# Interface chemistry of a minibinder against cytosine deaminase

This site on cytosine deaminase poses a mixed chemical problem. Its helices present charged and polar side chains beside hydrophobic ones, while an adjoining loop and strand expose backbone groups. A binder has to cover the nonpolar surface while giving partners to the polar groups it takes away from water.

Target sequence: MEKWDDLGLKIAYQEAIKGYEEGGVPIGGCLIDKDGKILGSGHNMRFQKDSATLHGEISTLENCGRMKGSVYKDCTLYTTLSPCDMCTGAILMYGIPRCVIGENVNFKGDGERYLTERGREVRVMDDAKCKAIMKKFIDERPQDWFEDIGE

Starting minibinder, 83 residues: NPEEIRKEKAMAVIFQILRILRAAIDDFTDEEKKVILRQIIDNIGIVDPGDTYEEQKEELRQYLREEMSEESAERLIKLVDEL

Predicted complex (target, then binder):
């Protein structure tokens, strides 16, 4: 499953860049199974769709569409930024066994702990590109960032 | 119309992946590019289920020529030829 981690995070990062270019919050995600099948990707759509819930991870799962619950059990969810409580709940609900996180410097809530306490594998890649684009957004639009995380 | 929804989703995946490759062709290794290109072929097979594998590869070559610069398309087509 870690064989795909560079690919998955690269895809999530490109989603984050696309989100930024659209005028949104630059947080991207990707879902890949154990065989390298890309099931879907997405990015935060708060501004693009006037959405309270479509964080990068939720948007990714939405774009995967309806799938049998067994499909999630062989997947890794890639996200450019440490997940909030809402997105963590989705990962837990579907039983996704692995979460690979681009960085947790610009944001780190309780999600990583909740995931590991519930038996999920968490890998933080500390990716410089993910850190840079998120820091740029926060510096440019801090109130929009606070809004996205419920502050 | 579940079949129509499935084809629409497959087409969206094709163009989403093509846009990612266009924006960041040099960020992926050749082996990563081949994985990505194979995923596009699989989705072409959903959109056009009567096509052979070789027909699906030719459709992918056409997408690459239409959606990429000439230089990027040539680079990616060489990888398609290896699949």
């Amino acid at each position: 499953m870690e064989k795909w981690d560079d690919l998955g995070l690269k895809i999530a990062y490109q989603e984050a860049i696309k989100g930024y270019e659209e005028g949104g919050v630059p947080i991207g995600g990707c879902l890949i199974d154990k065989d390298g099948k890309i099931l879907g990707s997405g990015h935060n759509m708060r501004f693009q769709k006037d959405s309270a819930t479509l964080h990068g991870e939720i948007s990714t799962l939405e774009n995967c569409g309806r799938m049998k619950g067994s499909v999630y059990k062989d997947c890794t969810l890639y996200t450019t930024l440490s997940p909030c409580d809402m997105c963590t709940g989705a990962i837990l609900m579907y039983g996704i066994p692995r979460c690979v996180i681009g960085e947790n410097v610009n944001f780190k809530g309780d999600g990583e702990r909740y995931l590991t306490e519930r038996g999920r594998e968490v890998r933080v890649m500390d990716d410089a590109k993910c850190k840079a684009i998120m820091k740029k957004f926060i510096d440019e639009r801090p109130q929009d960032w606070f809004e996205d995380i419920g502050e | 119309n579940p079949e129509e929804i499935r084809k629409e989703k497959a087409m969206a995946v094709i163009f989403q992946i093509l846009r990612i490759l266009r924006a960041a062709i040099d960020d992926f290794t050749d082996e990563e590019k081949k994985v990505i290109l194979r995923q596009i072929i699989d989705n072409i097979g959903i959109v056009d289920p009567g096509d052979t594998y070789e027909e699906q590869k030719e459709e992918l070559r056409q997408y690459l020529r239409e959606e990429m610069s000439e230089e990027s398309a040539e680079r990616l087509i060489k990888l398609v030829d290896e699949l």

All structures and binding effects described here were computed, and none was measured. Each variant was made from the best design so far and compared with it, and mutations always refer to the binder.

## A24T + E32R

Binder Ala24, in a loop, rested against target Gln14, while Glu32 in helix 2 touched target Leu7 and formed a salt bridge with Lys10. The double mutant was predicted to bind more weakly, and it could not be placed reliably on the target. Arginine may have repelled Lys10, but the two mutations were not separated.

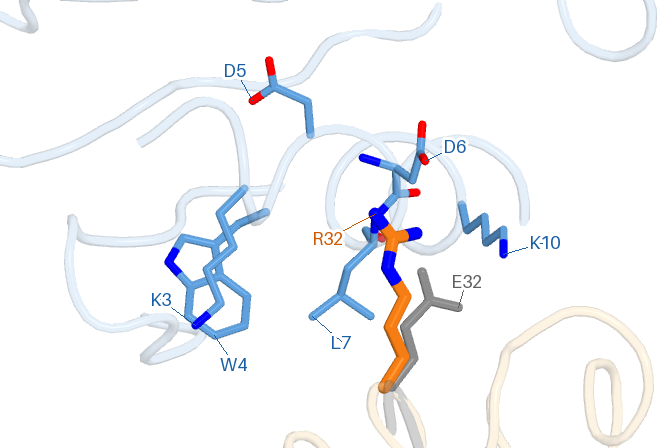
E32R laid onto the earlier pose near target Leu7 and Lys10, with the old side chain gray, the new one orange and target residues blue. Dashes in these pictures mark polar contacts in a single prediction; the text follows the consensus of the predictions, so the two can differ.

## F28D

The binder's loop residue Phe28 lay against target Leu7 and Lys10. With aspartate there, predicted affinity was far lower. No dependable binding geometry emerged, probably because a small charged group cannot cover nonpolar surface as an aromatic ring does.

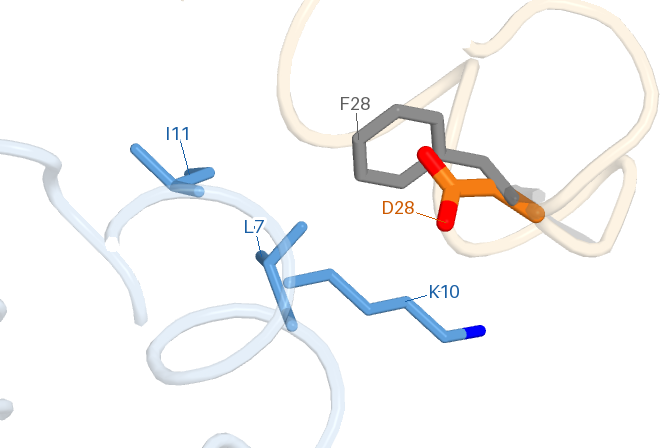
F28D laid onto the earlier pose, with target Leu7, Lys10 and Ile11.

## K9G

Lys9, in binder helix 1, donated a hydrogen bond to the backbone of target Cys64. Glycine was predicted to be tolerated. It made no lasting contact, suggesting that the bond contributed little.

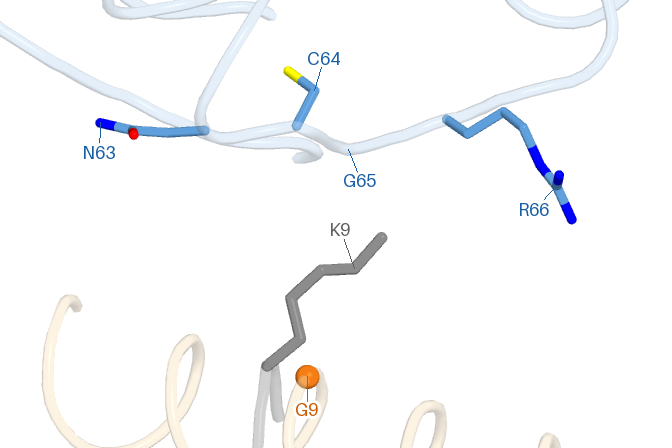
K9G beside target Cys64 and Gly65.

## K9E

This mutation reversed the charge of the same lysine, the partner of target Cys64. Predicted affinity stayed about the same. Glutamate only grazed target Gly65 and Arg66, and binder Gln16 settled against target Ser41. Neither Lys9 mutation was kept.

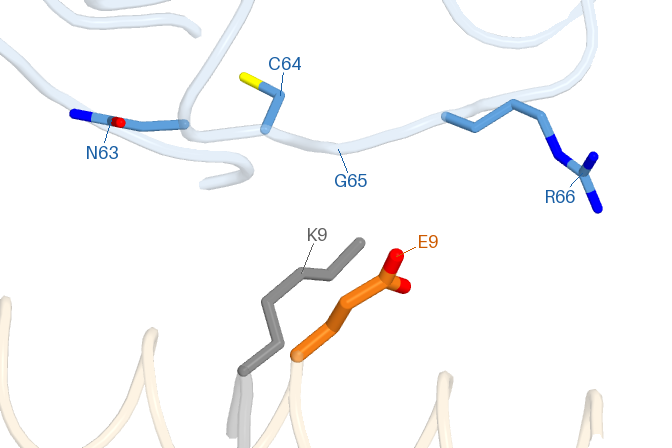
K9E with target Cys64, Gly65 and Arg66.

## F28Q + Q39W

Binder Phe28 covered target Leu7 and Lys10, and Gln39 in helix 2 hydrogen-bonded to the backbone of target Gly36 and Ile38. Replacing both was predicted to impair binding severely. The modelled placement was uncertain. Either the lost ring or the lost amide could have been responsible, or both.

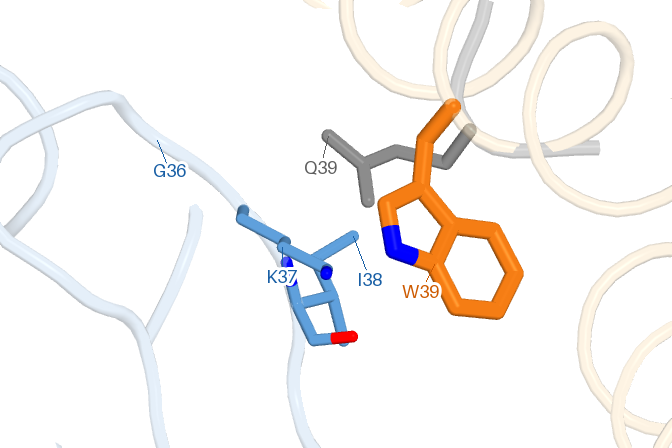
Q39W laid onto the earlier pose at target Gly36, Lys37 and Ile38.

## V35F

Val35, in binder helix 2, touched target Trp4. Phenylalanine was predicted to be tolerated and was not retained. The ring reached target Leu7 and Gly36 as well as Trp4, so wider contact did not by itself bring a benefit.

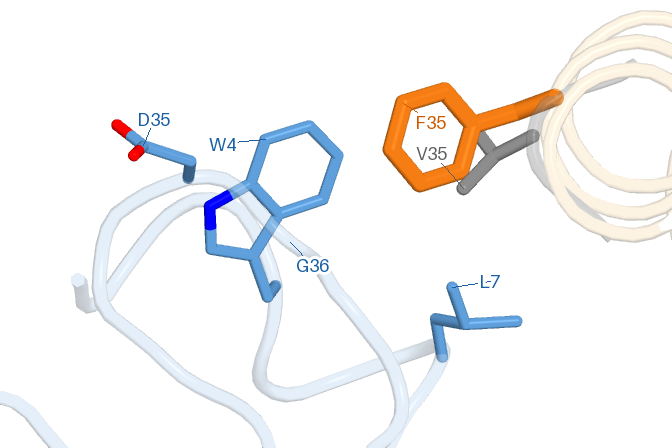
V35F among target Trp4, Leu7 and Gly36.

## A23L + F28D

Ala23, in binder helix 1, had no persistent target contact, whereas Phe28 met target Leu7 and Lys10. The pair was predicted to be very damaging, and the complex had no reliable arrangement. F28D alone had produced a large loss, and Leu23 evidently did not rescue it.

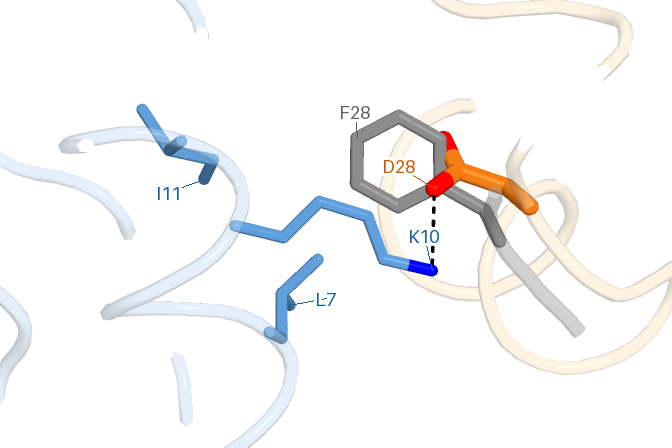
F28D near target Leu7, Lys10 and Ile11.

## I20L

Ile20, in binder helix 1, leaned on target Gln14. Exchanging it for leucine left predicted affinity essentially unchanged. Leucine made the same contact, so the branching seemed to matter little. The starting sequence remained the best design so far.

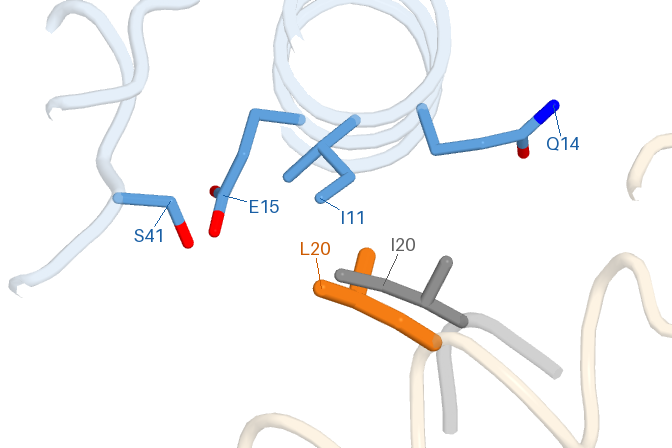
I20L with target Ile11, Gln14 and Glu15.

## Q39N

Binder Gln39 hydrogen-bonded to the backbone of target Gly36 and Ile38 and lay against Lys37 and Ile38. Shortening it to asparagine gave a variant predicted to bind far more tightly, which became the best design so far.

Asn39 kept the same partners, while binder Gln16 gained close contact with target Ser41, and binder Ile17 with target Ile38. An amide on a tether one methylene shorter may have let the binder sit closer, with less flexibility to lose on binding.

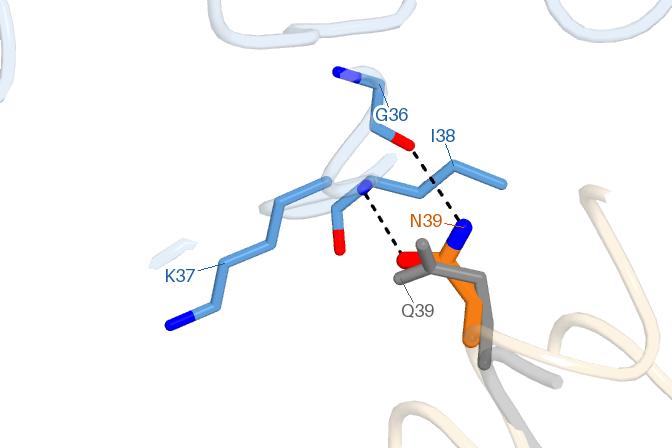
Q39N at target Gly36, Lys37 and Ile38.

## R19T

Arg19, in binder helix 1, formed a salt bridge with target Glu15 and touched Lys18. Threonine was predicted to be tolerated, but was not carried forward. Both contacts disappeared, so the ion pair may have done little more than repay the cost of shedding water.

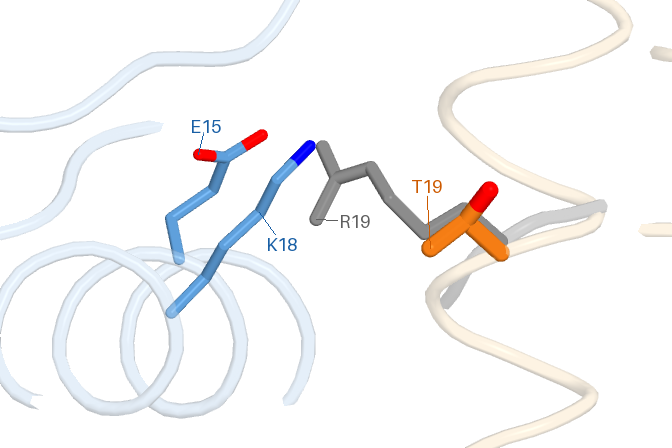
R19T opposite target Glu15 and Lys18.

## D27H + E32I

The binder's loop residue Asp27 hydrogen-bonded to target Gln14 and, through its own backbone, to Lys10. Binder Glu32 paired with that lysine and touched target Leu7, though it lay near the like charge of Asp6. Predicted affinity was much lower with the two mutations.

The binder shifted, with His27 bonding to target Asp6 and Ile32 meeting target Lys3 and Trp4. New contacts formed elsewhere, including a salt bridge from binder Glu31 to target Lys3, but the bonds to the backbone of target Ser41 and Cys64 were lost. One or both acidic residues probably helped hold the binder in register.

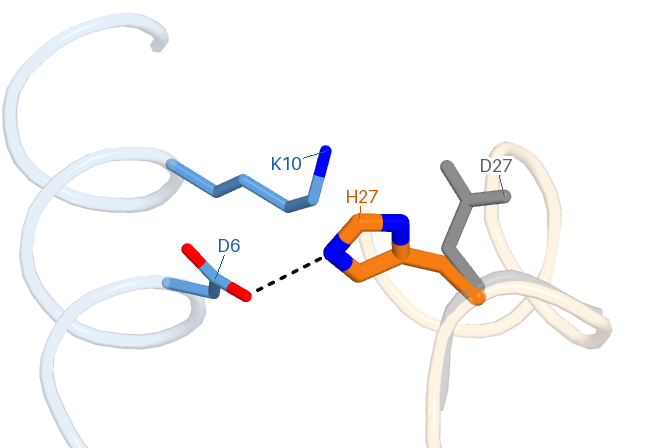
D27H with target Asp6 and Lys10, the old binder laid onto the new pose.

## N39R

Arginine replaced binder Asn39, which had held the backbone of target Gly36 and Ile38. This variant was predicted to bind far more weakly. Arg39 bonded to the backbone of target Ile38 and Leu39 instead, and the packing gained with Q39N vanished, as did the bond to target Cys64. The long side chain plausibly prevented the close approach that asparagine allowed.

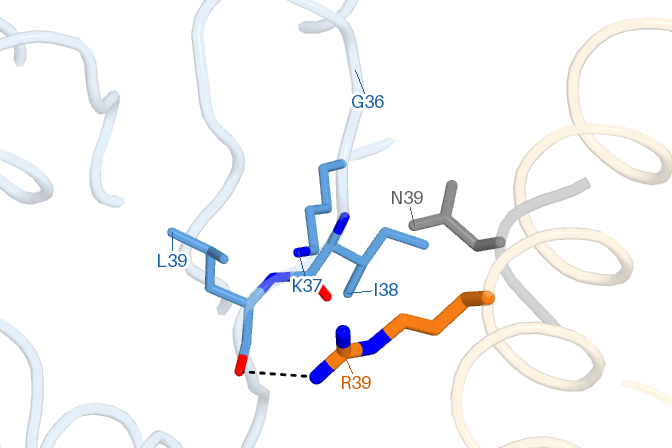
N39R alongside target Gly36, Ile38 and Leu39.

## Q16R

Gln16, in binder helix 1, hydrogen-bonded to target Glu15 and to both the side chain and backbone of Ser41. Arginine was predicted to improve binding and joined Q39N in the best design so far. It stayed against Ser41 and kept the backbone bond, while forming a salt bridge with Glu15. The likely gain was charge complementarity from a residue that could still reach the strand.

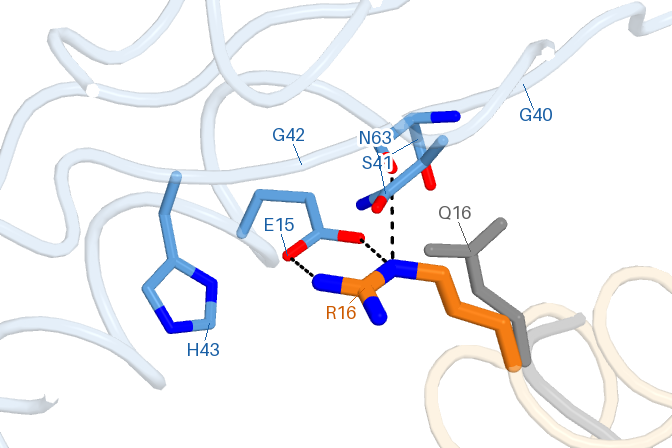
Q16R with target Glu15, Ser41 and neighboring residues.

## R19S

Binder Arg19 still paired with target Glu15 and rested on Lys18. Serine made no appreciable difference to predicted affinity and was not adopted. It merely brushed Lys18, again suggesting that this salt bridge was dispensable.

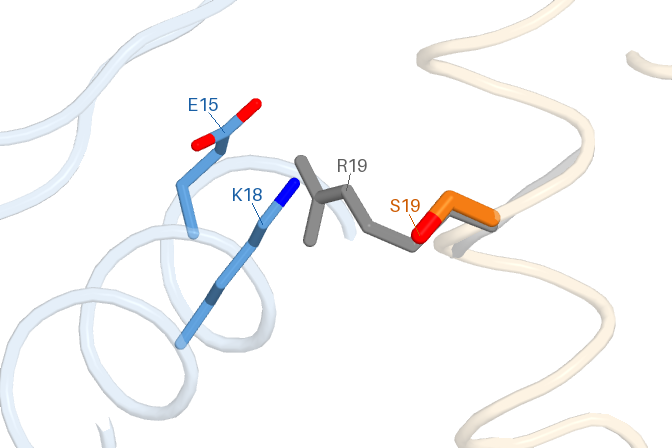
R19S near target Glu15 and Lys18.

## E59I

Glu59, in binder helix 3, had no regular partner on the target. Isoleucine was predicted to be tolerated. It found no partner either, as expected for a position away from the interface.

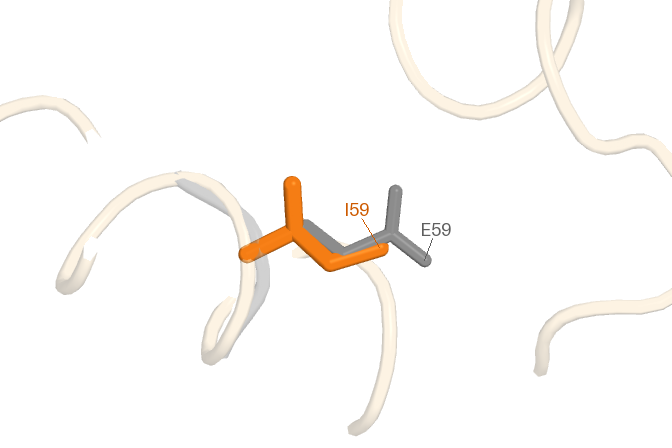
E59I, with no target residue close enough to draw.

## P2S

Pro2, at the start of binder helix 1, did not engage the target. The serine variant was predicted to bind about as tightly. Serine also stayed clear of the interface.

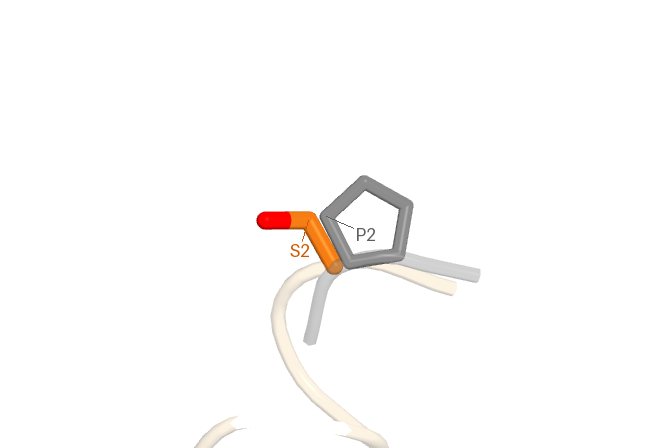
P2S, with no target residue in drawing range.

## D51F

Asp51 sat in a binder loop without sustained target contact. Predicted affinity was similar with phenylalanine, whose ring apparently had no target surface within reach. Like E59I and P2S, it was left behind.

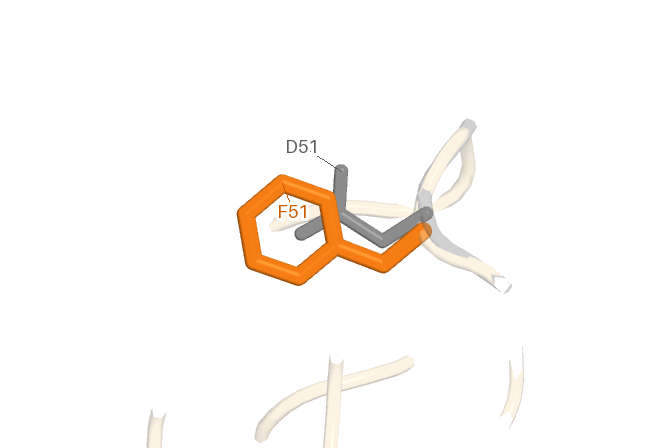
D51F, with no target residue near enough to show.

## V13L + I17L

In binder helix 1, Val13 only skimmed target Ile38 and Leu39, while Ile17 sat against Ile38. The paired leucines were predicted to be advantageous and were carried forward. Both contacted target Ile38, probably covering its hydrophobic side chain more fully. Neither was tested alone, so the credit belongs to the pair.

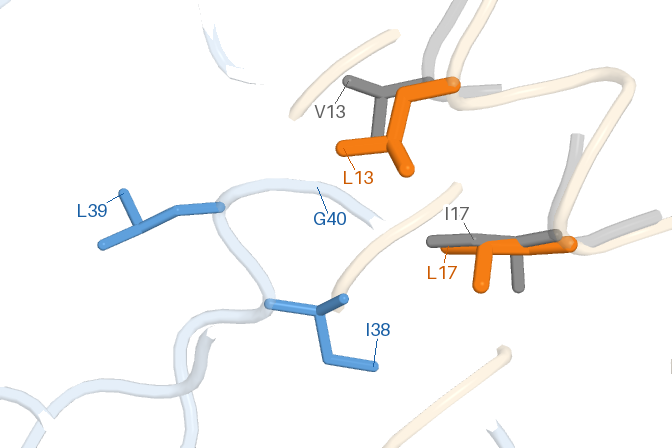
V13L + I17L with target Ile38, Leu39 and Gly40.

## N39F

Phenylalanine replaced binder Asn39, the partner of the backbone at target Gly36 and Ile38. The mutation was predicted to impair binding greatly and was discarded. No trustworthy pose was obtained. The ring cannot make the amide's hydrogen bonds and was probably too bulky for this spot.

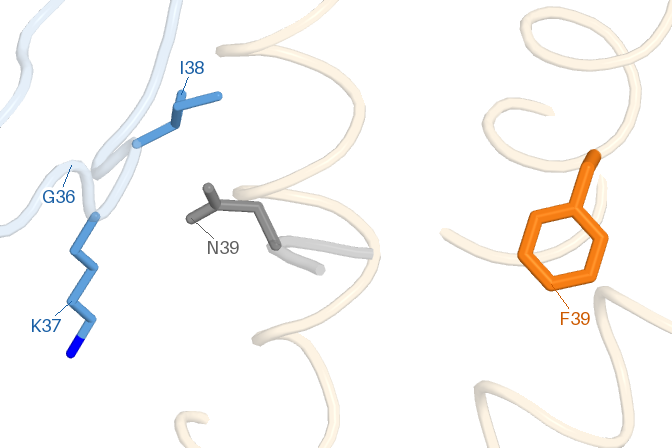
N39F laid onto the earlier pose at target Gly36, Lys37 and Ile38.

## V13L + Q16R + I17L + Q39N

The best design overall combined these mutations. It was predicted to bind far more tightly than the starting design, and its interface was modelled with confidence.

Final sequence: NPEEIRKEKAMALIFRLLRILRAAIDDFTDEEKKVILRNIIDNIGIVDPGDTYEEQKEELRQYLREEMSEESAERLIKLVDEL

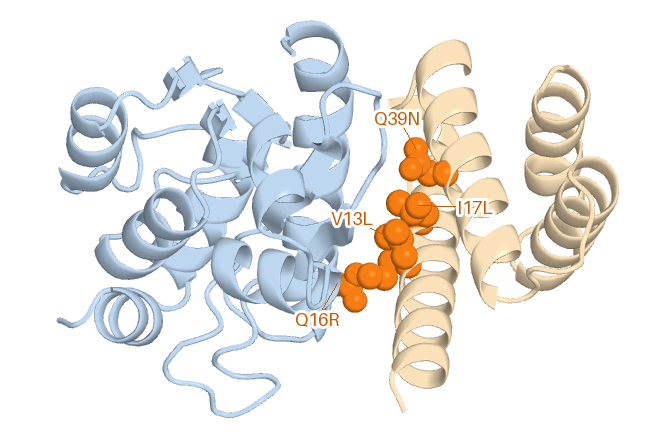
The final complex, with the target pale blue, the binder pale orange and the side chains that differ from the start as orange spheres.

## What this target wants from a binder

The predictions favor a short amide at binder position 39, hydrogen-bonded to the backbone of target Gly36 and Ile38. Glutamine, arginine and phenylalanine all fared far worse than asparagine. Along binder helix 1, they favor arginine at 16, spanning target Glu15 and Ser41, and the leucine pair at 13 and 17 over target Ile38.

Against target Leu7, Lys10 and Ile11, they favor keeping the ring of binder Phe28 and avoiding aspartate there. They also support keeping the acidic binder residues Asp27 and Glu32 near target Lys10, although that evidence came only from double mutants.

Binder positions 9 and 19 accepted the loss of their polar contacts, and 20 and 35 each accepted another hydrophobic side chain. Mutations away from the interface, at 2, 51 and 59, offered no predicted gain.